Recognition of the ThsB TIR-like domain by a helical minibinder

The target is a TIR-like domain protein from Bacillota, the Thoeris protein ThsB. Its site combines helical surfaces bearing methionines and lysines, a loop with a prominent tryptophan, and a polar patch between them. The binder has 63 residues in three helices. All structures and outcomes here are computed predictions, untested by experiment.

Target sequence: MGKLNVFISHRWDYPDDYERISCALDRSKYDVSDRSVESSDPLVGTMKQVTAAIKGKIDSASVILVPARPAAVTVGSMGRKEVDYALNKKKKIVAVDTGTTSSVASFWAEHAITVVSCRKDSIENVIG

Starting binder: MSEFDKRALEAIDRLAYFSEHGRADEELKEEADIALMYLAYKPPTEESYNVLLSLISQFEAQQ

Predicted starting complex, target first:
């Protein structure tokens, strides 16, 4: 049995969200599959190819971690498209409060999405 | 954040509005979804910004 696959959703205009969530995860327990880019990231490509690769990572993930900020779920936003895809695929989604005040608590509740603090123990308690 | 980045985010928001609320054939809806997911991943370039503007124009024509 390998490590649990974790996909971290974030937006390029909020790079600290990924870093905070990633730093909270015990990498000996989780395989983090995300779209955060280093110069050697193989996701460089056409718009269609990159989007297909992101969908593939979501498809393979055991759990999707989403920053709990409003920009992640505002109707029509970039972040919302990924969340909607994950919901349509019936993936386990957990919202992570990265240290910002959020006014979108109703969205998480409507979709039965648990919100946790961005701490190792809090995240592990809900994802295993 | 650059002035280009801010302008691109406004265009992304406009495309996202059309994707959710606008009238369009299925191909245009799919193209918009592809672009919006890509642009969550990567900062816009002049090339991807021009794709955004083209998609917005196509939606405007179908309203």
């Amino acid at each position: 049995m390998g490590k649990l696959n974790v996909f971290i959703s974030h937006r390029w205009d909020y790079p600290d969200d990924y870093e905070r969530i990633s730093c909270a995860l015990d990498r000996s327990k989780y395989d983090v599959s995300d779209r955060s880019v280093e110069s050697s990231d193989p996701l460089v490509g056409t718009m269609k190819q990159v989007t297909a690769a992101i969908k593939g990572k979501i498809d393979s993930a055991s759990v999707i971690l989403v920053p709990a900020r409003p920009a992640a779920v505002t109707v029509g936003s970039m972040g919302r498209k990924e969340v909607d895809y994950a919901l349509n695929k019936k993936k386990k989604i957990v919202a992570v409060d990265t240290g910002t005040t959020s006014s979108v608590a109703s969205f998480w509740a409507e979709h039965a999405i648990t919100v946790v603090s961005c701490r190792k123990d809090s995240i592990e308690n809900v994802i295993g | 954040m650059s002035e280009f980045d801010k302008r691109a985010l406004e265009a992304i928001d406009r495309l996202a509005y059309f994707s959710e609320h606008g009238r369009a054939d299925e191909e245009l809806k799919e193209e918009a979804d592809i672009a919006l997911m890509y642009l969550a991943y990567k900062p816009p370039t002049e090339e991807s910004y021009n794709v955004l503007l083209s998609l917005i124009s196509q939606f405007e024509a179908q309203q």

The binder's second helix makes most of the contacts, reaching from target Met47 to Trp12. Each round mutates the working design, meaning the best binder so far, and mutations are discarded unless they improve it.

Round 1 changes binder Ala35 to Leu, Ala40 to Ser, Tyr41 to Lys and Lys42 to Asn. Ala40 meets target Trp12 and Met78, Tyr41 rests on target Val37 and Ile54, and the others only graze the site. The predicted effect is a looser hold. Ser40 and Lys41 both gain polar bonds to target Glu82, but these may not repay the loss of the aromatic ring.

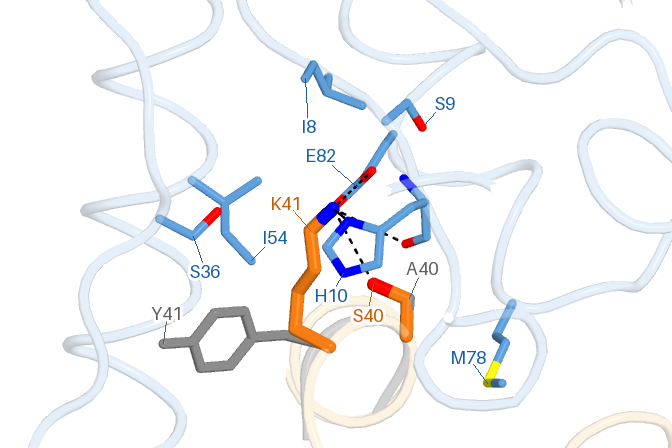
Tyr41 to Lys and Ala40 to Ser near target His10, Ile54 and Glu82, with old side chains gray, new ones orange and target residues blue. In every panel, a dashed line is a polar contact in that particular model; the text goes by what most predictions agree on, which may be fewer bonds.

Round 2 changes Leu9 to Ala and Pro43 to Thr. Both original residues lie against target Trp12, and the leucine also reaches Asp13. With these mutations introduced, computed affinity falls. Both replacements merely brush the tryptophan. Binder Ile12 gains contact with it, but apparently cannot replace the lost nonpolar cover.

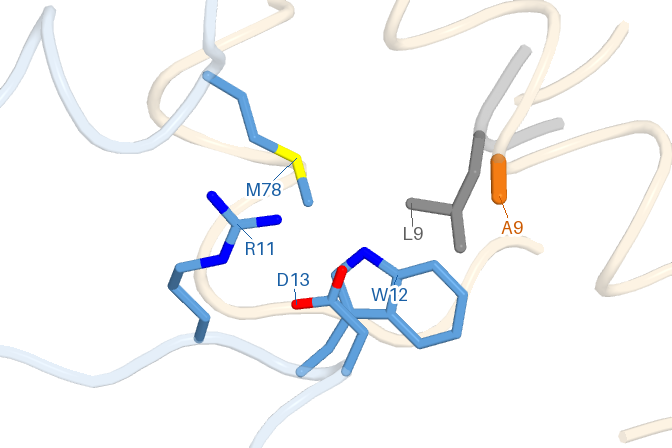
Leu9 to Ala beside target Trp12 and Asp13.

Round 3 changes Leu36, against target Lys81, to Asp, and Val51, against target Met47, to Ile. The pair makes for a worse binder in the prediction. Both positions keep their partners, so the contacts offer little explanation, although Asp36 brings in a charge without forming a salt bridge to the lysine.

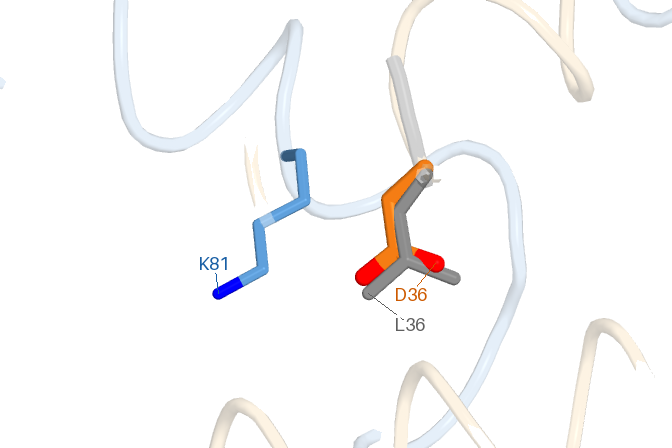
Leu36 to Asp beside target Lys81.

Round 4 changes Leu39 to Asp and Tyr41 to Glu. The leucine's backbone hydrogen-bonds to target Trp12, while the tyrosine covers target Val37 and Ile54. Think of this as a predicted downgrade to binding. Those contacts survive, but Glu41 sits close to target Glu82, and the two carboxylates probably repel each other.

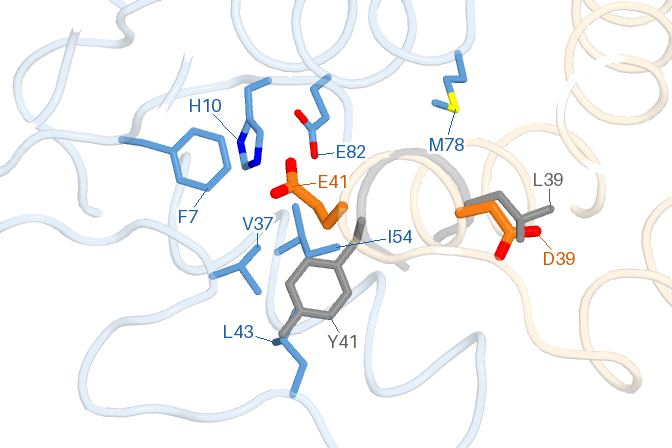
Tyr41 to Glu and Leu39 to Asp, with target Val37, Ile54 and Glu82.

Round 5 changes both Leu36 and Ala40 to Tyr. The leucine touches target Lys81, and the alanine touches target Met78 while pairing backbones with Trp12. The modelled hold becomes looser. Tyr36 hydrogen-bonds to the target backbone at Ser77 and Met78, and Tyr40 reaches target Arg11, but binder Met37 loses target Glu82. The two rings may alter how the helix seats.

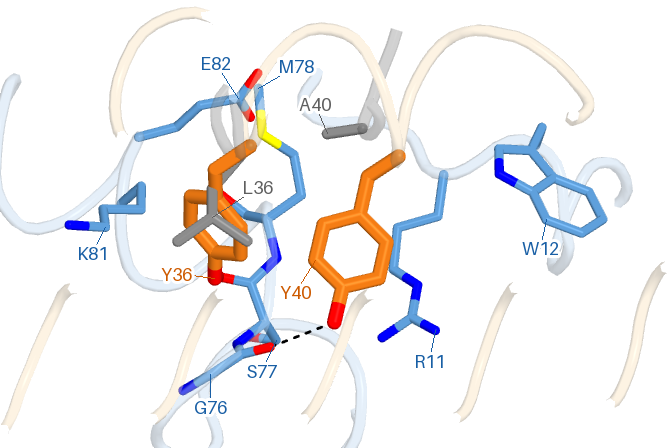
Ala40 to Tyr and Leu36 to Tyr, with target Arg11, Ser77, Met78 and Lys81.

Round 6 changes Asp5 to Ala, Leu9 to Phe, Ala35 to Glu and Pro44 to Tyr. Ala35 skims target Met47, and the other three gather around target Trp12. Predicted affinity falls steeply. No reliable bound arrangement emerges, perhaps because so much of the tryptophan's surroundings changes at once.

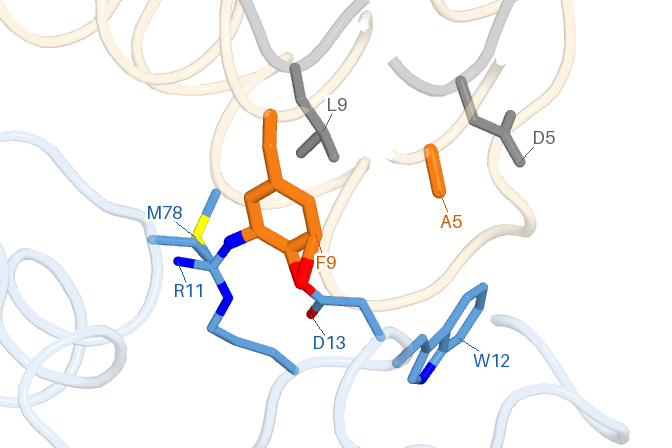
Leu9 to Phe and Asp5 to Ala near target Trp12 and Asp13.

Round 7 changes Met37 to Glu, Leu39 to Val, Lys42 to Met and Pro44 to Ile. Met37 lies across target Thr51, Lys55 and Glu82, and the rest border target Trp12. The set makes for a much worse predicted binder, which cannot be placed with confidence. An acid near target Glu82 is one plausible cause.

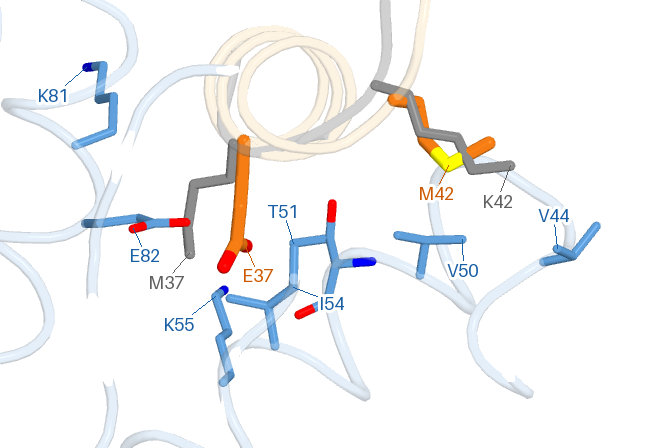
Met37 to Glu and Lys42 to Met, overlaid on the earlier pose, with target Thr51, Lys55 and Glu82.

Round 8 changes Asp5 to Tyr, Ala16 to Tyr, Ala40 to Trp and Pro43 to Leu. Ala16 sits on target Gly76, and the others meet target Trp12. Think of this as a large downgrade in expected binding. Trp40 finds additional partners, but Tyr16 makes only glancing contact and binder Glu20 loses target Val75. The added bulk may push the first helix away.

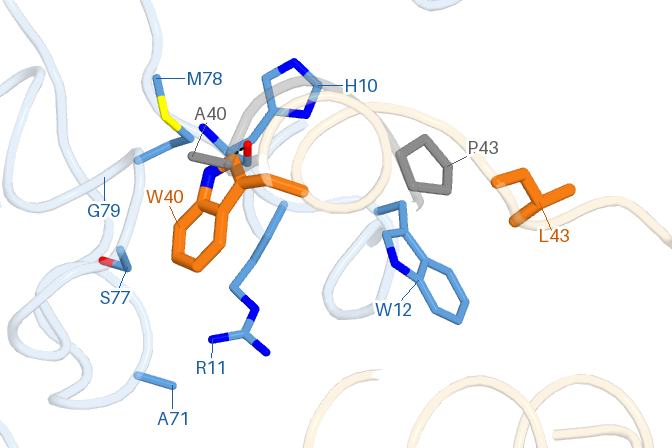
Ala40 to Trp and Pro43 to Leu, with target His10, Arg11, Trp12 and Met78.

Round 9 changes Ser19, which hydrogen-bonds to target Lys81 from the first helix, to Thr. The predicted hold is neither appreciably tighter nor looser. Threonine keeps the bond, and its extra methyl group seems to add little. The working design retains serine.

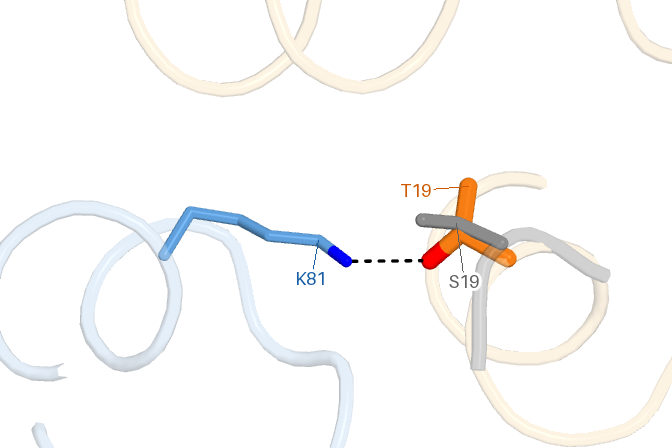
Ser19 to Thr beside target Lys81.

Round 10 changes His21, just within reach of target Val75, to Trp, and Val51, against target Met47, to Thr. With the pair introduced, computed affinity rises. Trp21 settles onto the valine, while binder Thr51 keeps the methionine contact. The broader ring is the likelier contributor, though neither mutation is tested alone. Both enter the working design.

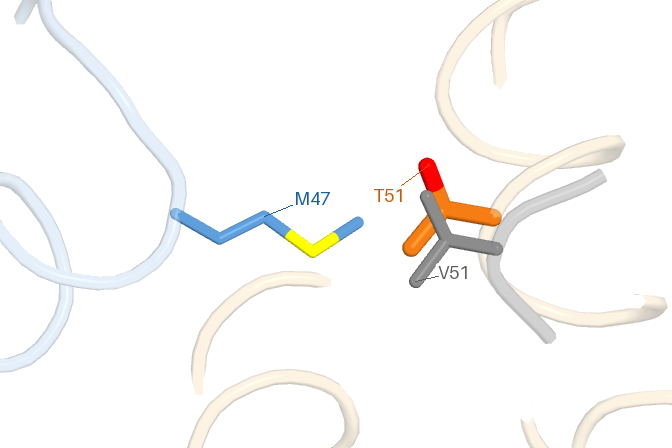
Val51 to Thr beside target Met47.

Round 11 changes Ile34 to Leu, Met37 to Asp, Tyr38 to Leu and Pro44 to Ile. The first three line the target helix from Met47 to Lys55, and the proline touches target Trp12. This makes for a far worse binder in the model, with no dependable docking position. Trading methionine for a short acid and removing a ring probably strips away important nonpolar packing.

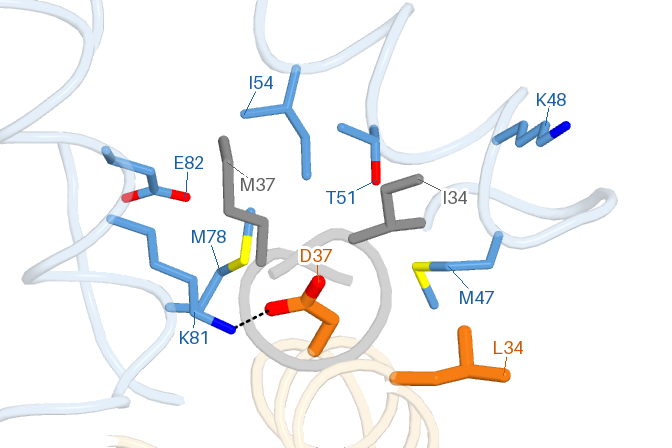
Met37 to Asp and Ile34 to Leu, with target Met47, Thr51 and Glu82.

Round 12 changes only Ala40, which touches target Met78 and pairs backbones with Trp12, to Gln. Think of it as a predicted upgrade to binding. Glutamine preserves both contacts, lies against target Arg11, and hydrogen-bonds to target Ser9, Glu82 and the backbone of His10. Its amide can both donate and accept hydrogen bonds, and its flexible stem appears long enough to reach polar groups that alanine cannot. Gln40 is carried forward.

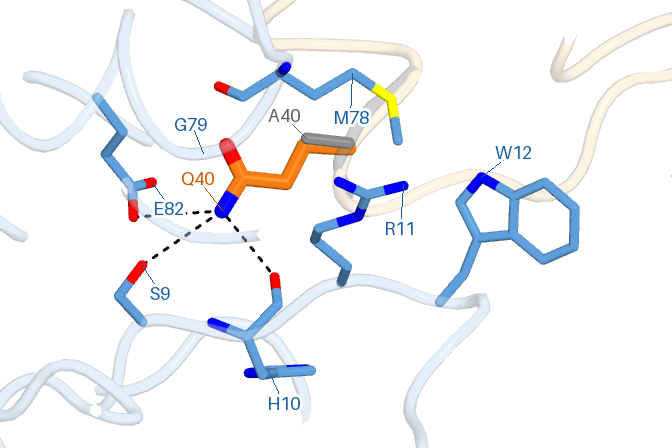
Ala40 to Gln among target Ser9, His10, Arg11, Met78 and Glu82.

Round 13 changes Leu9 to Ile, Trp21 to Lys, Ile34 to Glu and Lys42 to Asn. Their target partners include, respectively, Trp12, Val75, Met47 and, in the current design, Leu43. With these mutations, modelled affinity falls. Glu34 forms a salt bridge with target Lys48 but leaves Met47, and Asn42 loses the packing and backbone hydrogen bond at target Leu43. The losses seem to outweigh the new ion pair.

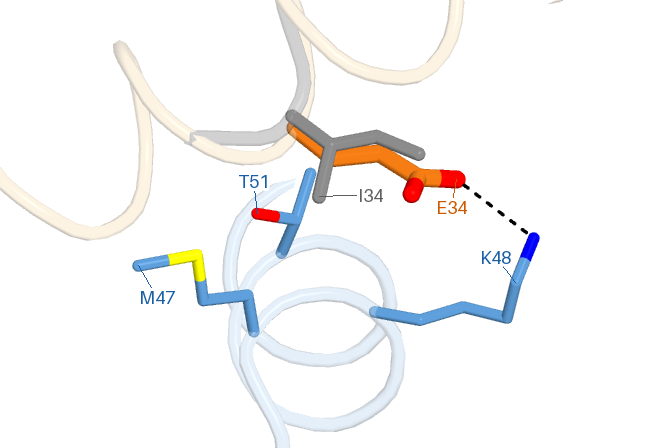
Ile34 to Glu beside target Met47, Lys48 and Thr51.

Round 14 changes Asp5 to Glu, Ala16 to Gly, Ile34 to Tyr and Pro43 to Lys. Asp5 and Pro43 flank target Trp12, Ala16 meets target Gly76, and Ile34 covers target Met47, Lys48 and Thr51. The set makes for a better predicted binder. Gly16 makes lighter contact and the others keep their partners, while binder Glu20 gains a salt bridge to target Lys81 and binder Ala35 closes onto target Met47. A small reseating may explain the gain, which cannot be assigned to one mutation. All four join the working design.

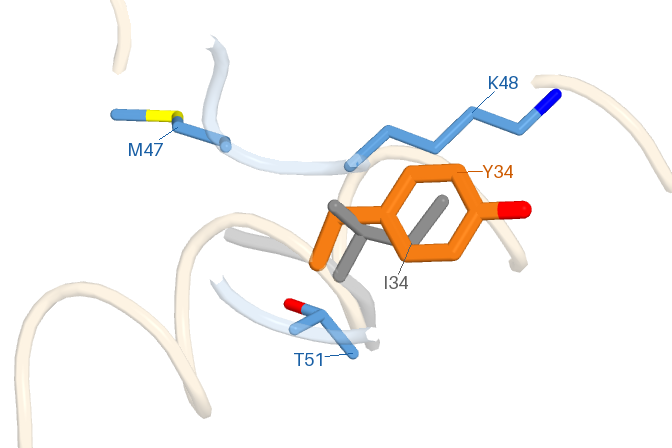
Ile34 to Tyr beside target Met47, Lys48 and Thr51.

Round 15 changes Ala35, against target Met47, to Val, and Gln40, bonded into the polar patch, to Asn. Think of the pair as a downgrade to computed binding. Val35 keeps its contact. Asn40 still bonds to the target backbone but loses target Ser9 and Glu82, suggesting that an amide one carbon shorter cannot span the patch.

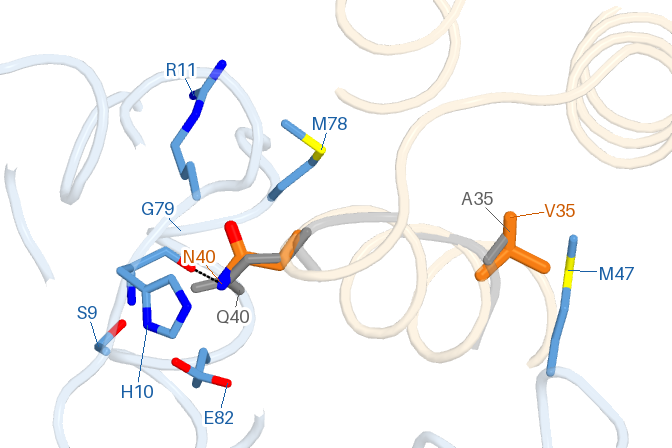
Gln40 to Asn and Ala35 to Val, with target Ser9, His10, Met47 and Glu82.

Round 16 changes Leu9 to Ala, Asp33 to Glu, Lys42 to Val and Lys43 to Glu. Leu9 and Lys43 touch target Trp12, Asp33 pairs with target Lys81, and Lys42 holds target Leu43. The expected effect is a looser hold. Glu33 switches its salt bridge to target Lys55, Ala9 has no stable partner, and Val42 loses the leucine. Any of these shifts could contribute.

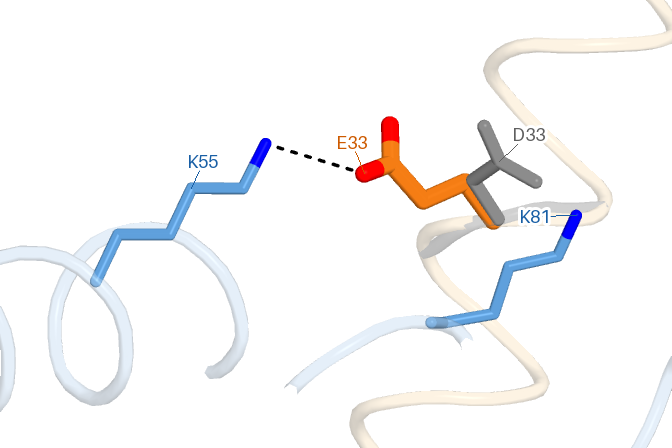
Asp33 to Glu with target Lys55 and Lys81.

Round 17 changes binder Leu36 to Gly, Tyr38 to Phe, Lys43 to Trp and Thr51 to Ile. Leu36 touches target Lys81, Lys43 touches target Trp12, and the other two share target Met47. Predicted affinity drops sharply. The bound position becomes uncertain, so contacts cannot supply a cause, though glycine may destabilize the second helix.

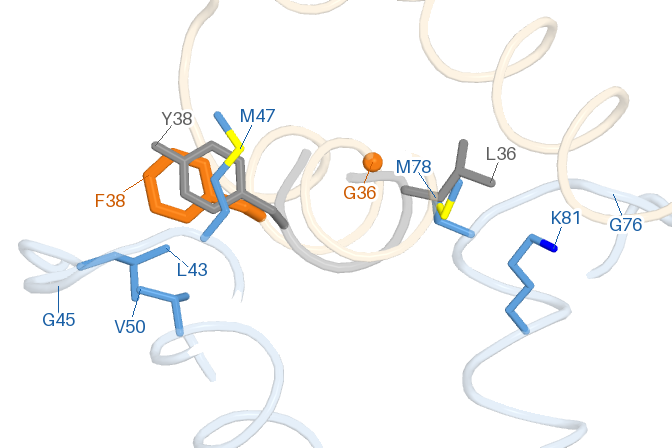
Tyr38 to Phe and Leu36 to Gly, with target Met47, Val50 and Lys81.

Round 18 changes only Tyr41 to Leu. By now the tyrosine lies against target His10, Val37, Ile54 and Glu82, and hydrogen-bonds to that glutamate. The mutation makes for a much worse binder in the prediction. Leucine keeps the two aliphatic partners but loses the histidine and glutamate, and extra contacts from binder Gln40 do not compensate. Hydrophobicity alone seems insufficient here, where tyrosine offers both a long ring and a hydroxyl.

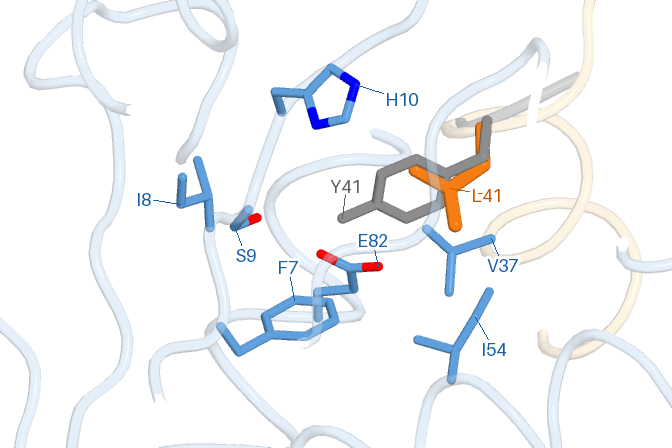
Tyr41 to Leu among target His10, Val37, Ile54 and Glu82.

Round 19 changes Gly16 to Thr, Gln40 to Ser, Tyr41 to Lys and Lys43 to Pro. Gly16 grazes target Gly76, Gln40 and Tyr41 both bond to target Glu82, and Lys43 touches target Trp12. Think of this as a large predicted downgrade. Thr16 bonds to the target backbone and Lys41 pairs with the glutamate, but Ser40 lacks glutamine's side-chain bonds, and binder Glu20 and Trp21 leave target Val75. Replacing both central residues probably costs more than the new bonds return.

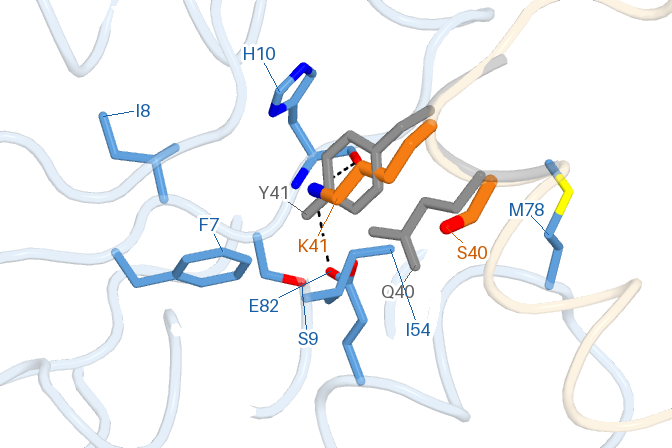
Tyr41 to Lys and Gln40 to Ser, with target Ser9, His10, Ile54 and Glu82.

The best design overall is the one from round 14, which is predicted to bind far better than the starting binder, with a confidently modelled interface. It carries Asp5 to Glu, Ala16 to Gly, His21 to Trp, Ile34 to Tyr, Ala40 to Gln, Pro43 to Lys and Val51 to Thr.

Final binder: MSEFEKRALEAIDRLGYFSEWGRADEELKEEADYALMYLQYKKPTEESYNTLLSLISQFEAQQ

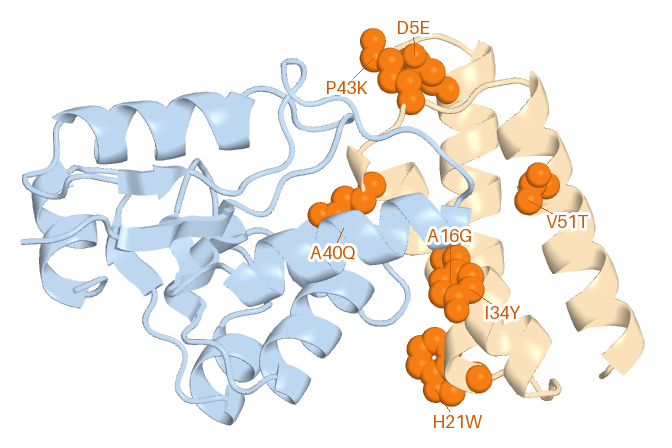
The final complex, with the target pale blue, the binder pale orange and side chains that differ from the start as orange spheres.

The predictions favor a binder anchored by Gln40 and Tyr41, the two choices supported by single mutations. Position 40 suits a long, neutral amide that reaches target Ser9, His10 and Glu82. Position 41 suits an aromatic ring that covers target Val37 and Ile54 while offering a hydroxyl to Glu82.

Around this center the evidence comes mostly from combined mutations and is less certain. It favors large, mainly nonpolar side chains at binder positions 34, 37 and 38 along the target's Met47 helix, Leu9 and Pro44 around target Trp12, and a broad ring at position 21 on target Val75. Binder Ser19, Glu20 and Asp33 supply polar partners for target Lys81, and binder Lys42 reaches the backbone of target Leu43. The predictions disfavor acids at binder positions 37 and 41, shorter or aromatic replacements for Gln40, and trading established packing for a new salt bridge.